# Side-chain swaps in a minibinder against an inorganic pyrophosphatase

A valine at the end of a helix stands out on this surface of the inorganic pyrophosphatase from Oscillatoriales, where several side chains of a 65-residue helical minibinder gather around it. All structures and binding changes described here are computed predictions, not experimental observations.

Target sequence: MNNLNSHYSDTDWIEKVHQLLLEIARASVSDQPLLPENVAERALPLANKAKSIQEKADSLIIPSDSLEWVGKVRQLLLDLSRASLADIPRLPVDIAESSLTLAKTAKEIKDKVADKNRSCQ

Starting binder: SREERERRLKVAGEYIKYAVEQGEISEEEARELMRELERYKEEFPELYAEIKAEVDAAIAEKRAQ

Co-folded model of the target and the binder:
């Protein structure tokens, strides 16, 4: 069954990505940082949604120049899921850096979408 | 490695600055997180000082709003 969710569901996805990636970035402050608990449980549904967004090519909600960002987010979410399988799920520095960068972009896209919705003209 | 530790300090500092700017953490939380970064002061004194100045500036900007 294809996803019946509308424009609003993709906006909700953006917000959840922003929150998760900020939580990952926050973990980098700790000495010997670890991935947050249950990160795979949270990341996998978001990665599946990212794949669905890429396949629909729905440019009305996410601009076409942001589809590269969607792909990078999907790949990062899969990397997080894999890293969480380790006996000691350490946070790699490159993942922390990517998480912060992609979270900043998520916020920019979310704000842009919110502004467009309010204008409705 | 030293390079990796430097990268970790940079991303942590940028997180704190960004989180303050976005209102995701309070001034008190930001200062607590900056205290955690004090472990880097001896190894990276100039970078640490730069990060602290940036976080202090972000806090001051938030107060003015």

That valine is the target's Val29, initially met by binder residues Ala12, Ile16, Leu33 and Glu36. The binder's first helix also lies across the target's Leu22, Val93 and Leu100. Each variant is compared with its parent, the best design so far.

## K41R

When K41R is introduced into the starting design, predicted binding holds steady. Neither lysine nor arginine at this position in the binder's second helix makes lasting contact with the target, and the swap is dropped.

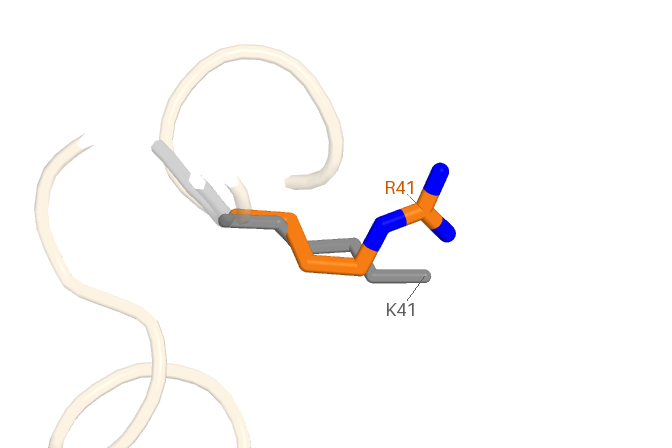
K41R, with no target residue near enough to draw; close-ups show old side chains in gray, new ones in orange and target residues in blue. The close-ups each come from a single predicted structure, whose polar contacts are dashed; some don't hold up in repeat predictions, and the text doesn't count them.

## V11A/A12V/E14D

Predicted affinity for V11A/A12V/E14D is severely compromised. In the parent's first helix, Val11 rests on the target's Ala96, Glu97 and Leu100, Ala12 meets Val29, and Glu14 forms a salt bridge with Lys104. The variant cannot be placed reliably on the target. Shortening two contacting side chains while enlarging a third may spoil the fit, but their effects cannot be separated.

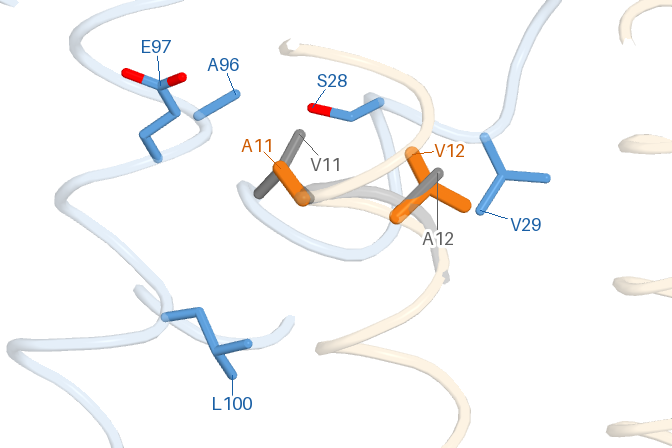
V11A and A12V with target Ser28, Val29, Ala96, Glu97 and Leu100.

## E14L/I16E/L33M

With E14L/I16E/L33M, the binder is expected to bind far less avidly. No dependable binding mode emerges. The swaps remove the acid that paired with target Lys104 and change two hydrophobic neighbours of Val29. Placing a glutamate against that valine is a plausible cost, though unproven.

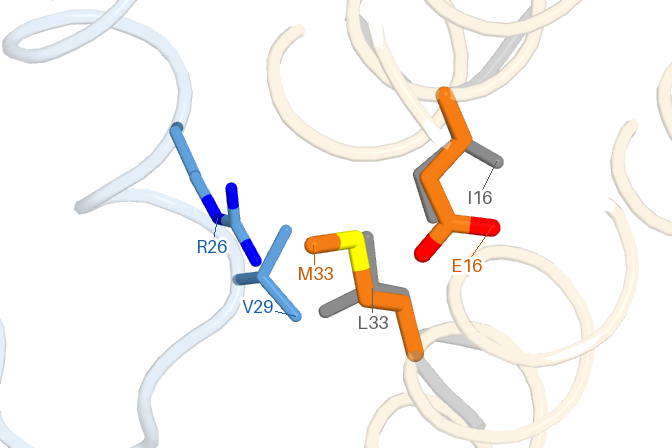
L33M and I16E with target Arg26 and Val29.

## R8Y/R31K/L33M

With R8Y/R31K/L33M, the binder grips the target better in the model, and this variant becomes the parent. Binder Arg8 lay against target Val93 and hydrogen-bonded to the backbone of Leu91. Tyr8 keeps both interactions, adds a backbone hydrogen bond to Val93, and packs against Pro33 and Pro92, whose rings suit an aromatic partner.

In the second helix, binder Met33 reaches target Arg26 as well as Val29. Position 31 stays out of contact, and Val11 loses touch with target Leu100. Tyr8 seems the likeliest contributor, but the gain belongs to the set.

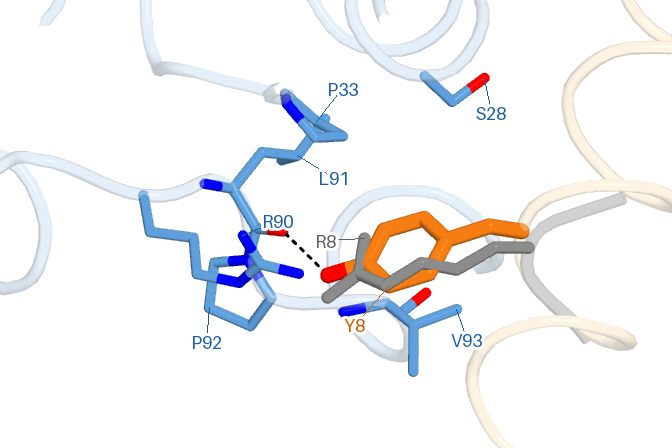
R8Y with target Ser28, Pro33, Arg90, Leu91, Pro92 and Val93.

## E50R

The E50R variant is predicted to keep the parent's affinity and is not retained. This charge reversal lies in the binder's third helix, where neither residue engages the target. Elsewhere, binder Glu14 settles against target Leu100, without evident benefit.

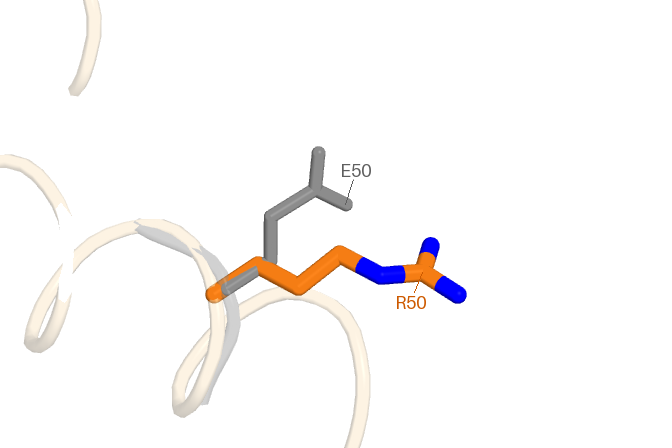
E50R, with no target residue close enough to be shown.

## A12V/E24D/E29F

A12V/E24D/E29F leaves a much weaker binder by prediction. Binder Val12 touches target Ser28 and Val29, as alanine did. In the binder's loop, the shorter Asp24 only grazes target Leu22, while Phe29 in the second helix trades a salt bridge with target Arg26 for packing.

Although binder Glu14 gains contact with Leu100 and Lys104, Tyr15 loses target Ala25, Ile16 loses Val29, and Met33 loses Arg26. The branched valine may wedge the helices apart, though the other swaps could also be responsible.

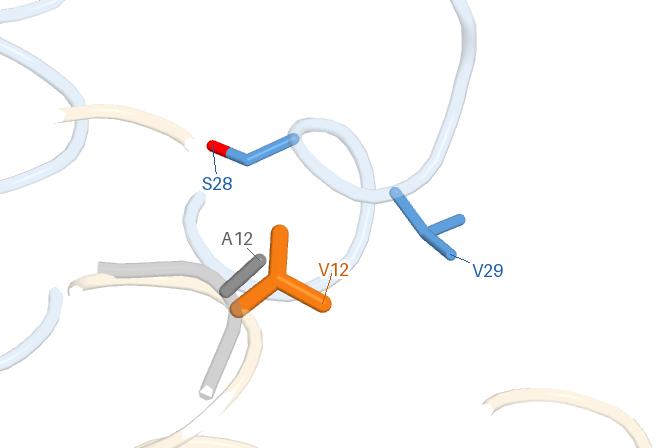
A12V with target Ser28 and Val29.

## A12V/Q22D/M33F

When A12V/Q22D/M33F is introduced into the parent, predicted binding declines sharply. Binder Ala12 and Met33 both adjoin target Val29, whereas Gln22 merely brushes Lys107. The variant's placement is too uncertain to assign contacts, but two bulkier, stiffer side chains may crowd Val29. Every set containing A12V has fared badly, which casts suspicion on it without isolating it.

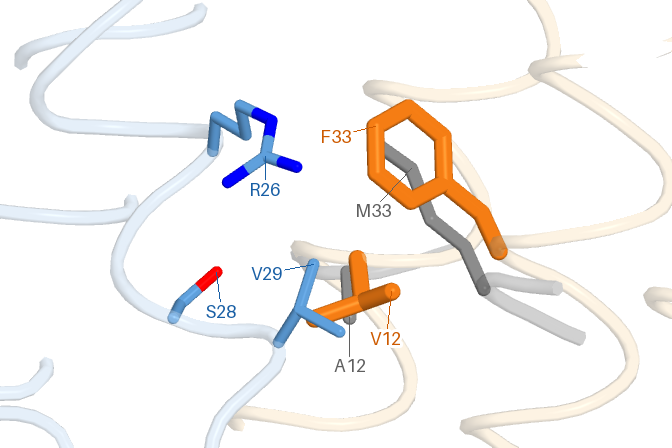
A12V and M33F with target Arg26, Ser28 and Val29.

## Y8F

Predicted affinity falls steeply with Y8F. Without the hydroxyl, the binder's ring loses its backbone hydrogen bonds to target Leu91 and Val93, leaves Pro33, Pro92 and Val93, and rests on Val29 instead. This single swap suggests that hydrogen bonding anchors the ring, and that aromatic bulk alone is insufficient.

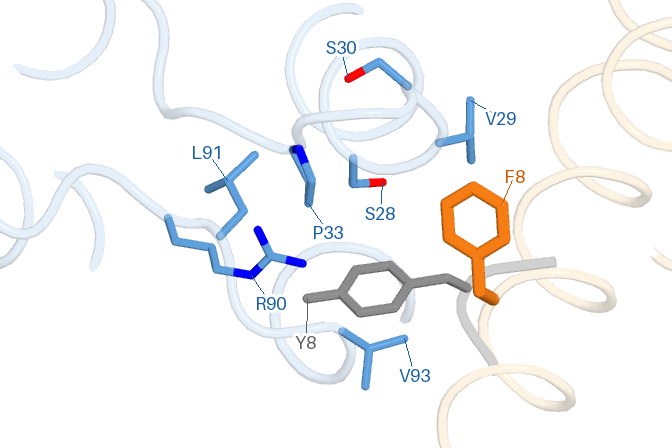
Y8F with target Ser28, Val29, Ser30, Pro33, Arg90, Leu91 and Val93.

## E4D

With E4D, the binder may well bind just as before, according to the model. Either acid, near the start of the binder's first helix, only skims target Val93, so shortening it appears to matter little. Glu4 stays.

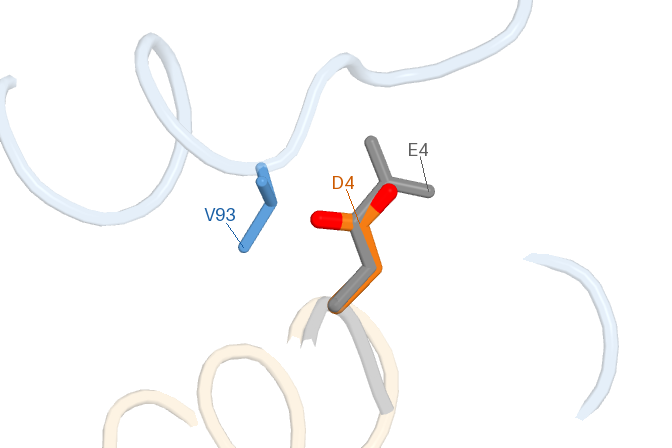
E4D with target Val93.

## Y15F

With Y15F, the binder's predicted grip is about the same. Binder Phe15 preserves the tyrosine's packing on target Leu22, Ala25 and Arg26 and adds Leu100. Unlike Tyr8, this tyrosine makes no hydrogen bond in the parent, which probably explains why its hydroxyl is dispensable. The parent keeps Tyr15.

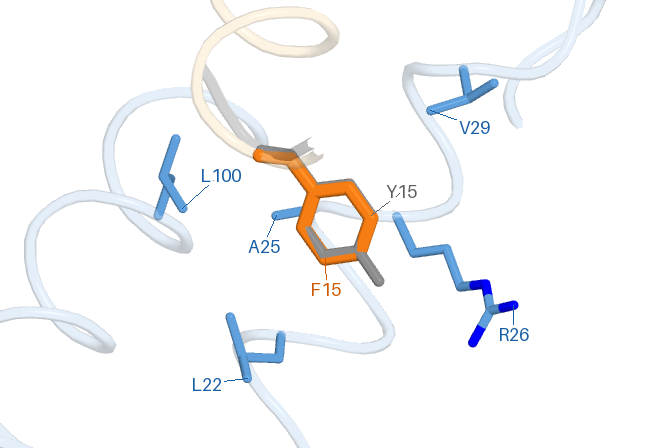
Y15F with target Leu22, Ala25, Arg26, Val29 and Leu100.

## E14G/Q22E/E50R

The E14G/Q22E/E50R variant is expected to gain affinity and becomes the parent. Binder Glu22 turns glutamine's glancing contact with target Lys107 into a salt bridge. Glu14 was only marginally touching target Leu100 and Lys104, so glycine sacrifices little contact, and binder Val11 regains its packing on Leu100.

Arg50 remains away from the target and was neutral alone. The benefit therefore probably comes from the new charge pair, the room freed at position 14, or both.

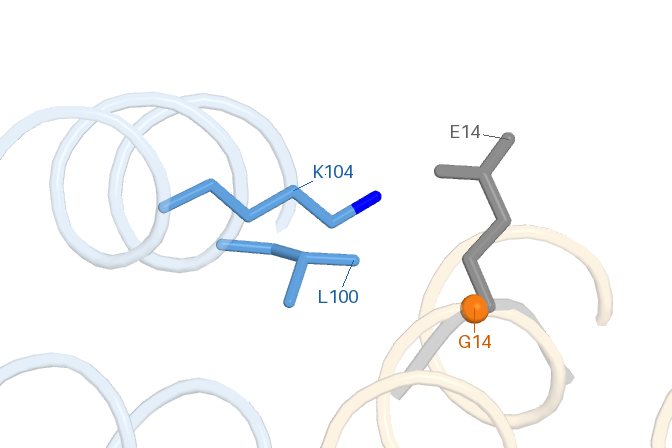
E14G with target Leu100 and Lys104.

## Y8E/G14P/E22L

Y8E/G14P/E22L makes for a far weaker binder in the prediction. No trustworthy complex is obtained, and each swap has a possible cost. The binder loses the Tyr8 ring from the target's prolines, gains a helix-disrupting proline within its first helix, and gives up the acid that paired with target Lys107.

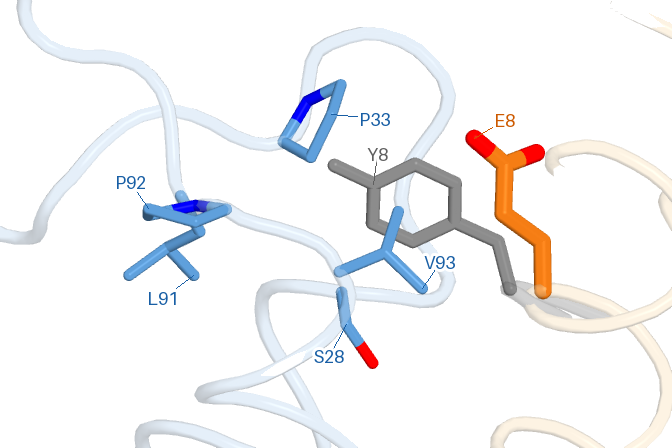
Y8E with target Ser28, Pro33, Leu91, Pro92 and Val93.

## R7K

When R7K enters the parent, modelled binding declines. Binder Arg7 packs on target Val93 and Glu97 and forms salt bridges with both Asp94 and Glu97. Lys7 keeps only the Val93 contact, and neighbouring Tyr8 slips off target Pro92. Positive charge alone seems inadequate, as arginine's longer reach and broad guanidinium group are better suited to spanning two acids.

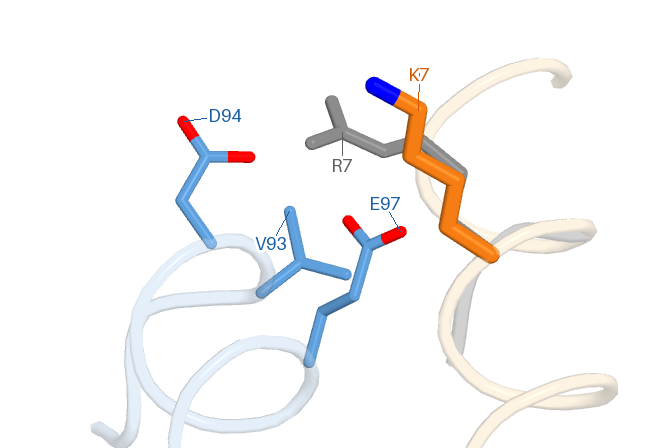
R7K with target Val93, Asp94 and Glu97.

## R7L/V11I/E24L

Predicted affinity for R7L/V11I/E24L is compromised. Like lysine, binder Leu7 retains only target Val93, and Tyr8 again loses Pro92. Binder Ile11 keeps target Ser28, Ala96 and Glu97 but misses Leu100, while Leu24 scarcely reaches Leu22. The lost salt bridges could explain the decline, although the other swaps may contribute.

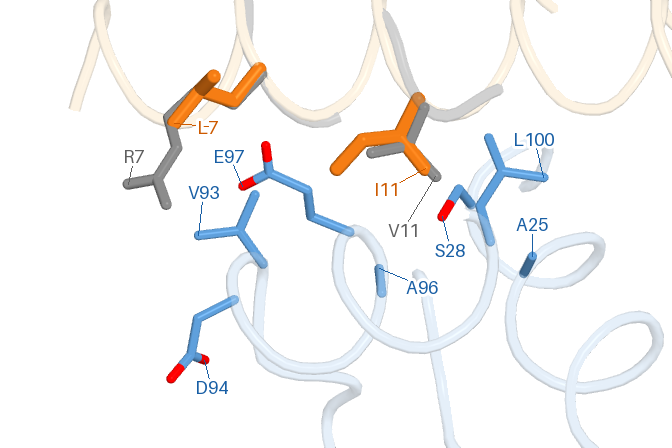
V11I and R7L with target Ala25, Ser28, Val93, Asp94, Ala96, Glu97 and Leu100.

## A12L/Y18F/L37M

With A12L/Y18F/L37M, the binder is predicted to bind much less avidly. In the parent, Ala12 fits against target Ser28 and Val29, Leu37 grazes Val29, and Tyr18 hydrogen-bonds to His18 while packing on Leu22 and Lys104. The variant finds no convincing position on the target. Crowding at position 12 would match the earlier results, but losing the Tyr18 hydroxyl may matter too.

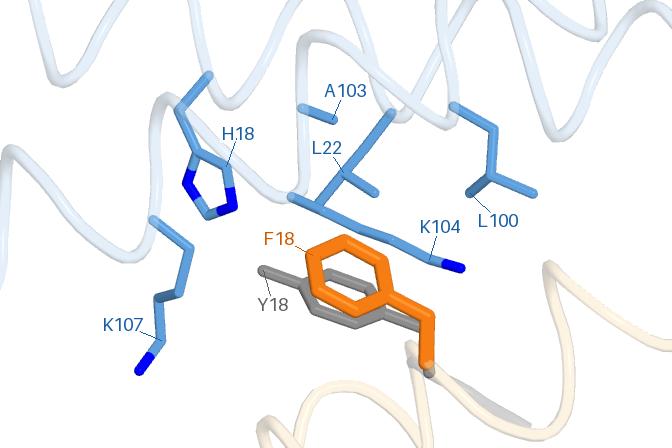
Y18F with target His18, Leu22, Leu100, Ala103, Lys104 and Lys107.

## E24R

With E24R, the binder grips the target better in the computation, and the swap is kept. Arg24, in the binder's loop, preserves glutamate's packing on target Leu22 and adds a hydrogen bond to His18. It also approaches the like-charged target Lys110, a repulsion that the new bond apparently outweighs.

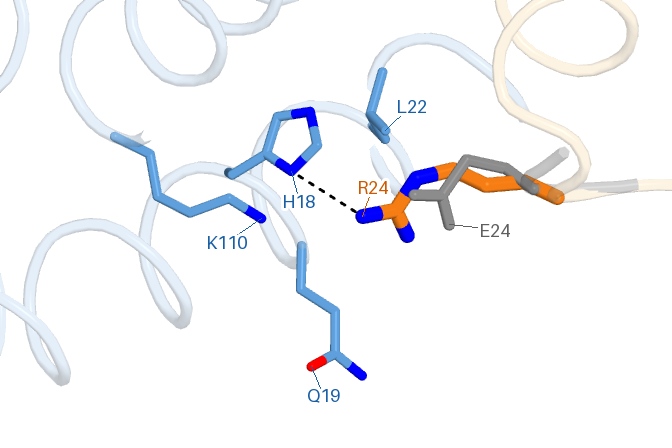
E24R with target His18, Gln19, Leu22 and Lys110.

## What the target asks of a binder

The best design carries R8Y/E14G/Q22E/E24R/R31K/L33M/E50R. It has a confidently modelled interface and is predicted to bind far better than the starting design.

Final binder: SREERERYLKVAGGYIKYAVEEGRISEEEAKEMMRELERYKEEFPELYARIKAEVDAAIAEKRAQ

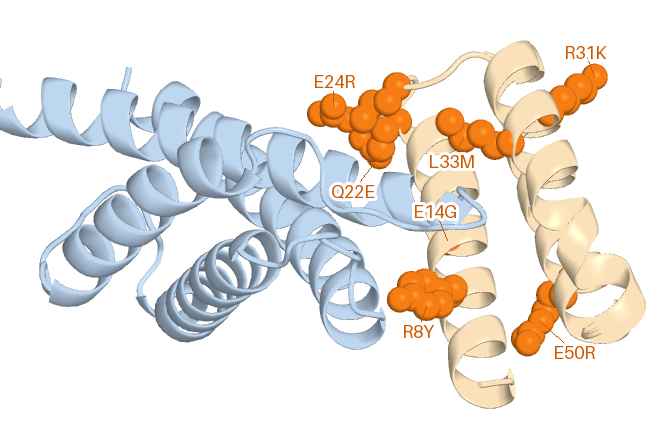
The final complex, with the target in pale blue, the binder in pale orange and side chains that differ from the start as orange spheres.

The predictions favor three residues supported by single swaps: binder Arg7 to span target Asp94 and Glu97, Tyr8 to pack on the prolines and bond to the Leu91 and Val93 backbone, and Arg24 to reach His18. Binder position 15 accepts either tyrosine or phenylalanine over target Leu22, Ala25 and Arg26.

Evidence from combined swaps is less direct. It favors a small Ala12 with hydrophobic Ile16 and Met33 around target Val29, Val11 against Ala96 and Leu100, Tyr18 beside His18, and an acid at binder position 22 facing Lys107. Binder position 14 accommodates glycine, and the swaps tried alone at 4, 41 and 50 make little difference.

The predictions argue against replacing Arg7, even with lysine, or removing the Tyr8 hydroxyl. More tentatively, they discourage added bulk at position 12, an acid at position 16 and proline within the first helix.